# Recognition of a bacterial sortase by a nanobody

The site on this bacterial sortase posed a mixed chemical problem. A strand offered backbone hydrogen bonds, while nonpolar side chains lay among charged and amide groups. A binder had to cover the greasy surface and also compensate any polar group that it separated from water.

Target sequence: MKVYHGSSAVVNKPDIKFSRKNLDFGKGFYVTSYQEQAENWAKRKALRKGTAPIVSAYTLNEDFDRFQILRFEQDNKAWIDFVCACRSGKDIYRNYDIIIGSVANDKVYTAVDMYYRGIWDIERTLSEIKYYKMNDQYCLITQQFIDAKLLFIDSYEVAL

Starting nanobody: EVQLVESGGGVVQPGRSLRLSCAASGFTFSLAVMHWVRQAPGKGLEWIGNILFGDLWQYNPSLKSLVTISRDDSTNTLYLQMNSLRAEDTAIYYCARAKWYYVTSDISALAYWGKGTLVTVSS

This is the structural model for those sequences.
């Protein structure tokens, strides 16, 4: 399948040692199947850093037989608890090679934060997030998985 | 090879409690999302719930008050605790797993199934 990464530079050989910590699914290389989502990521980073908005495109080989894959099919309690744990710096993601699920955008992040602080119960939290537009993220956690399954296609600068 | 073996079924009186076990082998159990599903006589499959880690779990809302799912990763065993059993809880109970570790309530995603254990709730 075709996947995209939005950043400030061409990323033809992703290296997880340079990835950020405490993201939705922990430390790893993040891609999306939605090209517009990757373009928006690139634009936001370019605005913040004063750099060019770059999208890199890849083929992700979906034959994962030797690897440990965790997939969240829905924005549910298990997804919320996992995201909260990863964002708080817990390393529960480290034993997987790839984790797949929804992105916690600003509205979803607010709902997750209210749940994490104990202000909202699980029912309120799920109600607040269920109407968000479909999105995804693929967190590639291990370099072994990236090297085996992710193939660079090309890159481009996003038009403003 | 993935193997799932349920046990602990049998005939029980209404109002009693029962704990089912599922012995797992052929995969890294501690990383897996494990599921319980049941099928009452003449009925379709009903998803009961799943568990990822001891405290990350999801239940069918209609069954949440009746069941508790737990796991022991040191013995590769999944558990289903059922309380205050009723005649309508008579079913074959299965443990199951998707081909990938899916956190889902969609039964069609489940690829590996045990043979099931029969629970009969009868006076």
């Amino acid at each position: 399948m075709k996947v995209y990464h939005g950043s400030s530079a061409v990323v033809n050989k992703p290296d997880i040692k340079f990835s950020r910590k405490n993201l939705d699914f922990g430390k790893g290389f993040y891609v999306t199947s939605y090209q517009e989502q990757a373009e928006n990521w690139a634009k936001r980073k370019a605005l913040r850093k004063g750099t060019a908005p770059i999208v890199s495109a890849y083929t992700l080989n979906e034959d994962f037989d030797r690897f440990q894959i965790l997939r969240f099919e829905q924005d549910n309690k298990a997804w919320i608890d996992f995201v909260c744990a990863c964002r708080s710096g817990k390393d529960i993601y480290r034993n997987y090679d790839i984790i797949i699920g929804s992105v916690a955008n600003d509205k979803v992040y607010t709902a997750v934060d209210m749940y994490y602080r104990g202000i909202w119960d699980i029912e309120r939290t799920l109600s607040e997030i269920k109407y968000y537009k479909m999105n995804d993220q693929y967190c590639l956690i291990t370099q072994q998985f990236i090297d085996a399954k992710l193939l660079f296609i090309d890159s481009y600068e996003v038009a403003l | 090879e993935v193997q799932l073996v349920e046990s602990g079924g049998g005939v029980v009186q209404p109002g009693r409690s029962l704990r089912l076990s599922c012995a797992a082998s052929g995969f890294t159990f501690s990383l897996a999302v494990m599921h319980w599903v049941r099928q009452a006589p003449g009925k379709g499959l009903e998803w009961i719930g799943n568990i990822l880690f001891g405290d990350l779990w999801q239940y069918n809302p209609s069954l949440k008050s009746l069941v508790t799912i737990s796991r022991d990763d040191s013995t590769n065993t999944l558990y289903l605790q059922m309380n205050s059993l009723r005649a309508e809880d008579t079913a074959i109970y299965y443990c199951a797993r998707a081909k990938w570790y899916y956190v889902t309530s969609d039964i069609s995603a489940l690829a590996y199934w045990g043979k099931g254990t029969l629970v009969t709730v009868s006076s």

All structures and outcomes here were predicted computationally, and none was tested by experiment. Numbering runs sequentially along each chain and follows no antibody scheme. Each variant was made from the current lead, the best design up to that point.

## 1. W57→Q

In the binder's CDR2, W57 rested against target K77. With glutamine in its place, the target was predicted to be engaged worse than by the starting design, which remained the lead. Q57 could not be placed reliably, so the cause was uncertain, though a broad ring may suit the lysine's hydrocarbon stem.

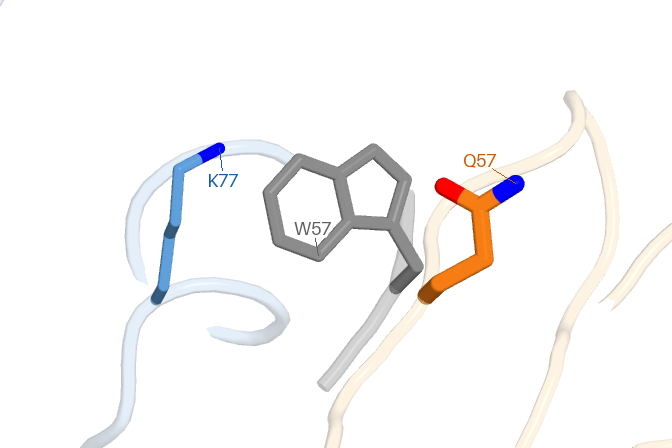
W57→Q beside target K77, with the old side chain gray, the new one orange and target residues blue. Here and below, any dashes link polar atoms that lie close in one sampled model; the text follows the consensus of the predictions, so the two can differ.

## 2. L56→K

The neighboring binder residue, L56, lay against target D81. Against the current lead, L56→K likely lost on predicted binding and was dropped. Lysine might have paired with the aspartate, but no dependable geometry emerged to show this or to explain the loss.

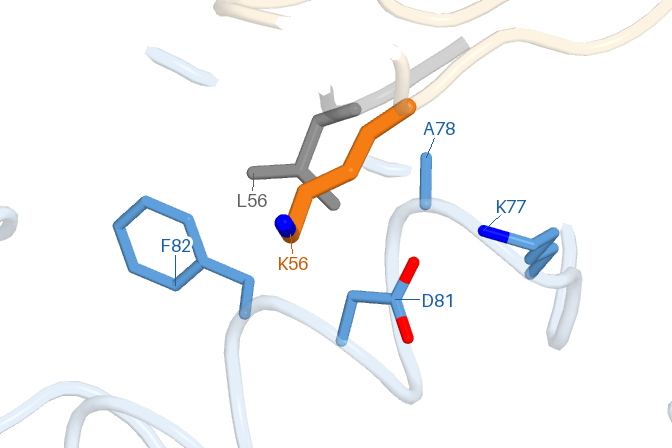
L56→K with target K77, A78, D81 and F82.

## 3. T28→A

T28, in CDR1, had no lasting contact with the target. The modeled complex suggested that T28→A left binding about unchanged, and the lead kept threonine. Alanine only grazed target Q68, consistent with a peripheral position.

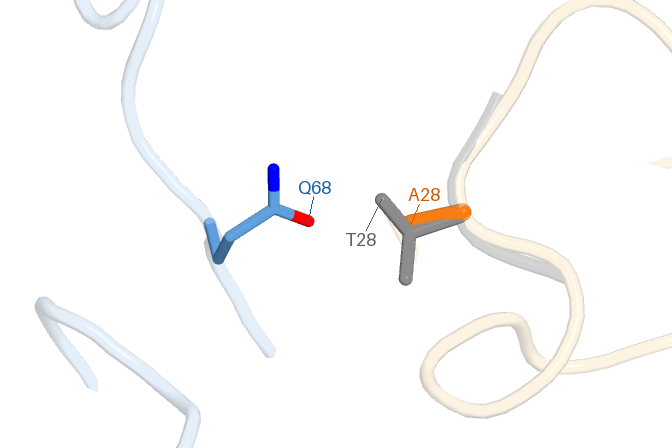
T28→A near target Q68.

## 4. A109→R

A109, in CDR3, also lacked a steady partner. In predicted binding, A109→R was an improvement, and this variant became the current lead.

The arginine lay against target E73 and formed a salt bridge with it, probably supplying reach and charge that alanine lacked. Elsewhere, binder K99 paired with target D65 and binder T104 hydrogen-bonded to E73, while binder Q58 lost its packing against target N76.

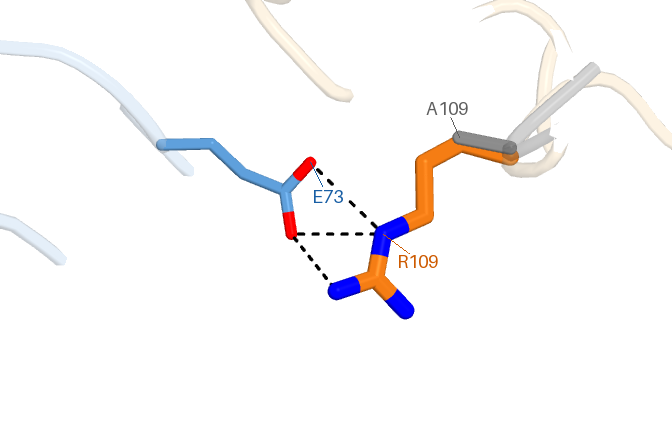
A109→R with target E73.

## 5. Q58→N

Q58, in CDR2, hydrogen-bonded to target Q74 and N76. Following Q58→N, the target was expected to be bound better than by the current lead, and the change was carried forward.

Asparagine nestled against target N76 and A78 and hydrogen-bonded to the backbone of K77 and A78. One methylene shorter, it apparently held its amide at a better distance for the main chain. Among other adjustments, binder L52 gained contact with target A78.

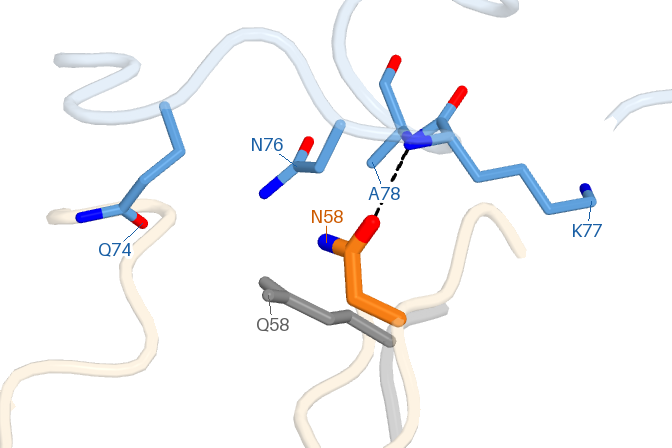
Q58→N with target Q74, N76, K77 and A78.

## 6. R109→A

This change returned alanine to the CDR3 position where R109 paired with target E73. With alanine restored, the target was engaged worse in the model than by the current lead, so arginine stayed. A109 made no steady contact, and the hydrogen bond from binder T104 to target Q74 disappeared. The salt bridge seemed to remain useful alongside the new asparagine.

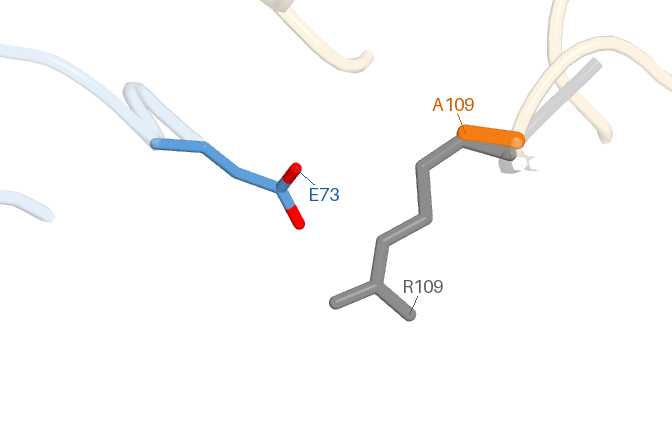
R109→A with target E73.

## 7. F53→V

F53, in CDR2, touched a hydrophobic cluster formed by target F82, I92 and Y96. Against the current lead, F53→V likely won on predicted binding, and the variant became the new lead.

Valine reached the same three residues. Binder L56 gained contact with target A78, binder V103 with target L70, and binder S105 with target Q74, although binder Y101 and T104 gave up some contacts. The smaller side chain may have let the loops settle more comfortably.

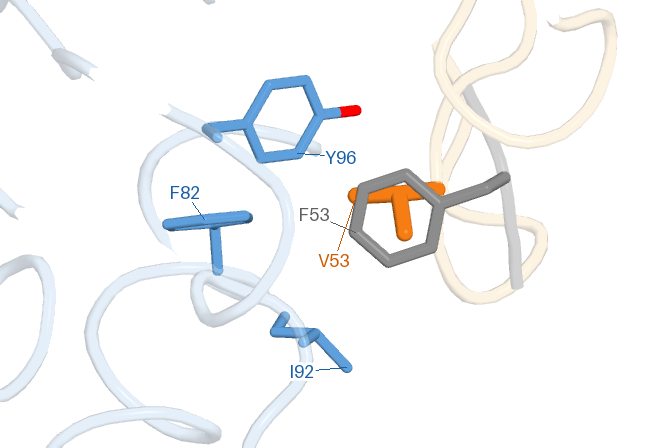
F53→V with target F82, I92 and Y96.

## 8. Y102→T

Y102, in CDR3, lay across target R71 and E73. The modeled complex suggested that Y102→T made little difference to binding, and it was not adopted. Threonine touched both residues, so the ring seemed dispensable, even though neighboring binder residues lost some packing against target I69 and L70.

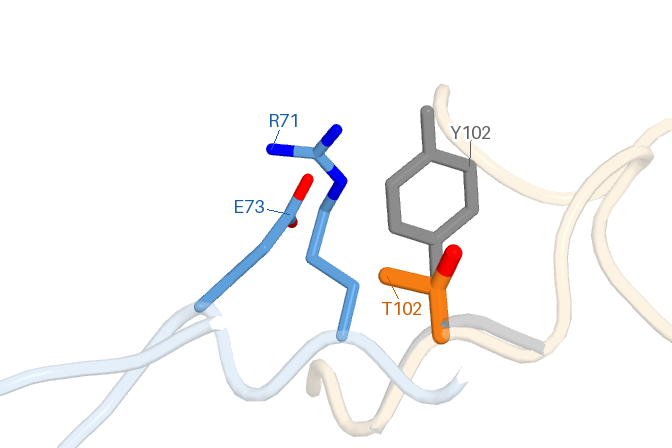
Y102→T with target R71 and E73.

## 9. T104→R

T104, in CDR3, touched target E73 and hydrogen-bonded to it. In computed binding, T104→R was neither a gain nor a loss, and the lead stood. Arginine replaced the hydrogen bond with a salt bridge. Since binder R109 already paired with that glutamate, another cation may have had little to add.

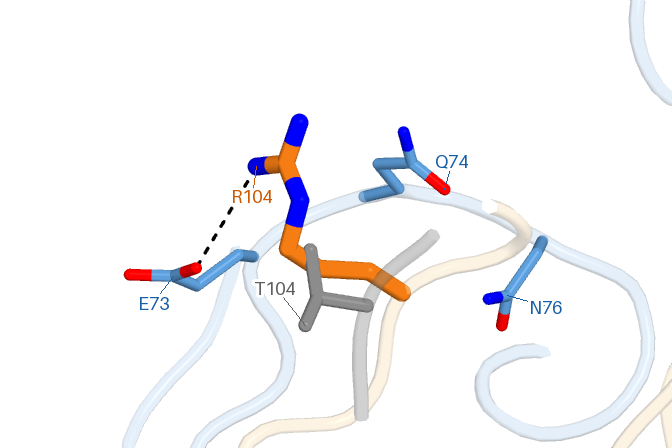
T104→R with target E73, Q74 and N76.

## 10. K99→R

K99, in CDR3, formed a salt bridge with target D65. Following K99→R, the target was expected to be bound about as well as by the current lead, which kept lysine. Arginine found no steady partner, suggesting that this ion pair contributed little.

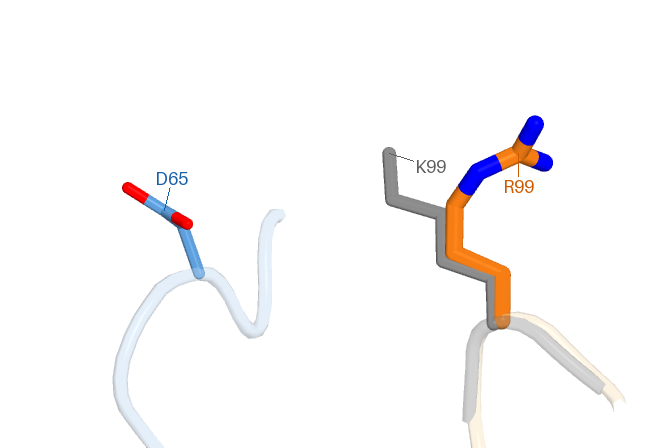
K99→R with target D65.

## 11. V103→M

V103, in CDR3, packed against target L70, R71 and F72, and its backbone paired with those of R71 and E73. With methionine in place, predicted engagement was worse than for the current lead, and valine was retained.

Methionine kept the backbone bonds but packed only against F72, and binder V53 lost contact with target F82. Compact, β-branched valine favors extended backbones and probably fitted this strand better than a long, flexible chain.

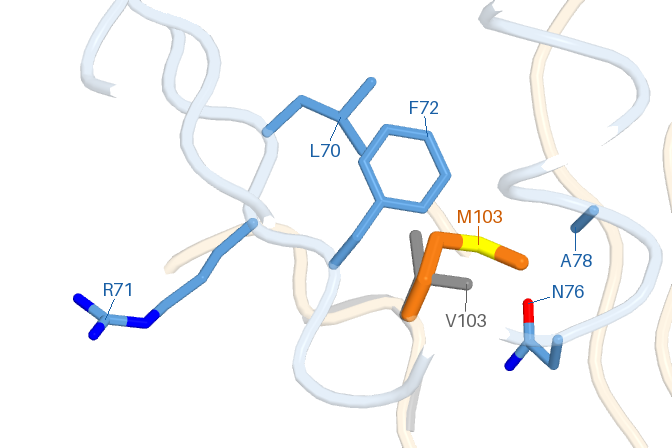
V103→M with target L70, R71, F72, N76 and A78.

## 12. L52→S

L52, in CDR2, sat against target F72 and A78. Against the current lead, L52→S likely lost on modeled binding and was set aside. Serine merely brushed A78, and binder V103 lost packing against target L70 and R71. A small polar group presumably left this nonpolar patch poorly covered.

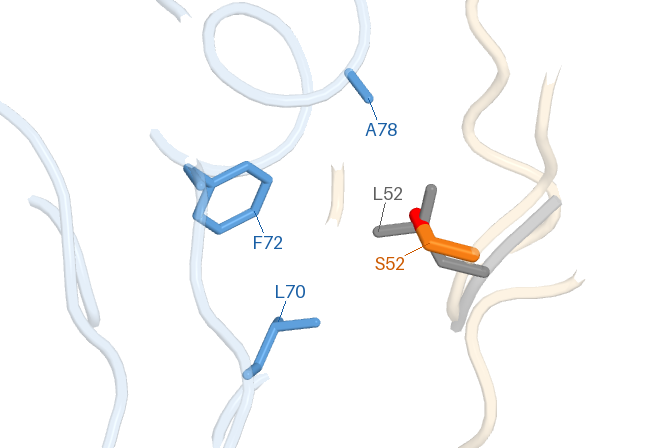
L52→S with target L70, F72 and A78.

## 13. L52→I

The same binder leucine, touching target F72 and A78, was next exchanged for its isomer. The modeled complex suggested that L52→I did not appreciably alter binding, and the lead kept leucine. Isoleucine preserved both contacts. Taken with the serine result, this implied that nonpolar bulk mattered more than the position of the branch.

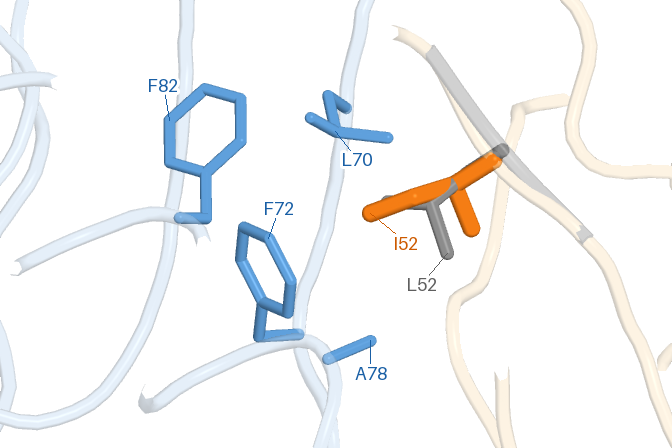
L52→I with target L70, F72, A78 and F82.

## 14. Y101→D

Y101, in CDR3, packed against target I69 and L70 and made main-chain hydrogen bonds with I69 and R71. In predicted binding, Y101→D was neither a gain nor a loss, and it was not carried forward. Aspartate retained only the backbone bond to R71. The contacts did not explain why those losses were tolerated.

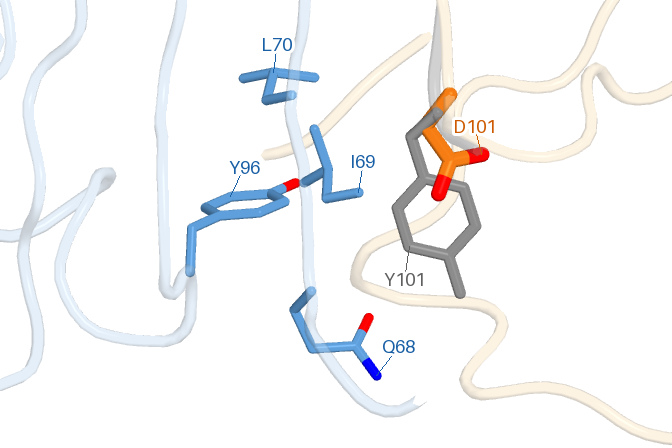
Y101→D with target Q68, I69, L70 and Y96.

## 15. Y101→I

Binder Y101, lying along target I69, L70 and R71, was also changed to isoleucine. Following Y101→I, the target was expected to be bound worse than by the current lead, so tyrosine stayed.

Isoleucine kept the packing and the backbone bond to R71. It lost the bond to I69, but so had aspartate, without penalty. Binder V103 also stopped packing against target R71, hinting that branching at position 101 disturbed the loop, though the cause remained uncertain.

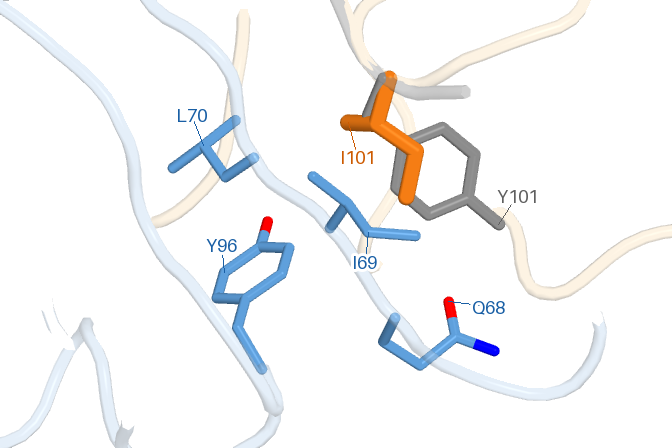
Y101→I with target Q68, I69, L70 and Y96.

## The final design and the site's preferences

The best design was variant 7, which combined A109→R, Q58→N and F53→V. Its predicted binding was far better than that of the start, and its interface was modeled with confidence.

Final nanobody: EVQLVESGGGVVQPGRSLRLSCAASGFTFSLAVMHWVRQAPGKGLEWIGNILVGDLWNYNPSLKSLVTISRDDSTNTLYLQMNSLRAEDTAIYYCARAKWYYVTSDISRLAYWGKGTLVTVSS

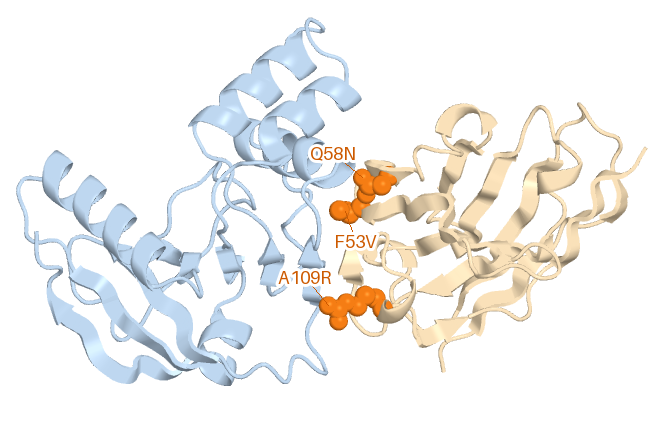
The final complex, with the target pale blue, the binder pale orange and side chains that differ from the start as orange spheres.

The predictions favored a CDR3 whose backbone paired with the target strand through binder positions 101 and 103, with compact valine at 103 and arginine at 109 reaching target E73. In CDR2 they favored leucine or isoleucine at 52, valine over phenylalanine at 53 against the hydrophobic cluster, and a short amide at 58 facing the target backbone. Binder L56 and W57 were best retained, although each was compared with only one polar replacement.

Binder positions 28, 99, 102 and 104 tolerated the alternatives tried, and 101 accepted aspartate. The binder changes to avoid, by these predictions, were serine at 52, lysine at 56, glutamine at 57, isoleucine at 101, methionine at 103 and alanine at 109.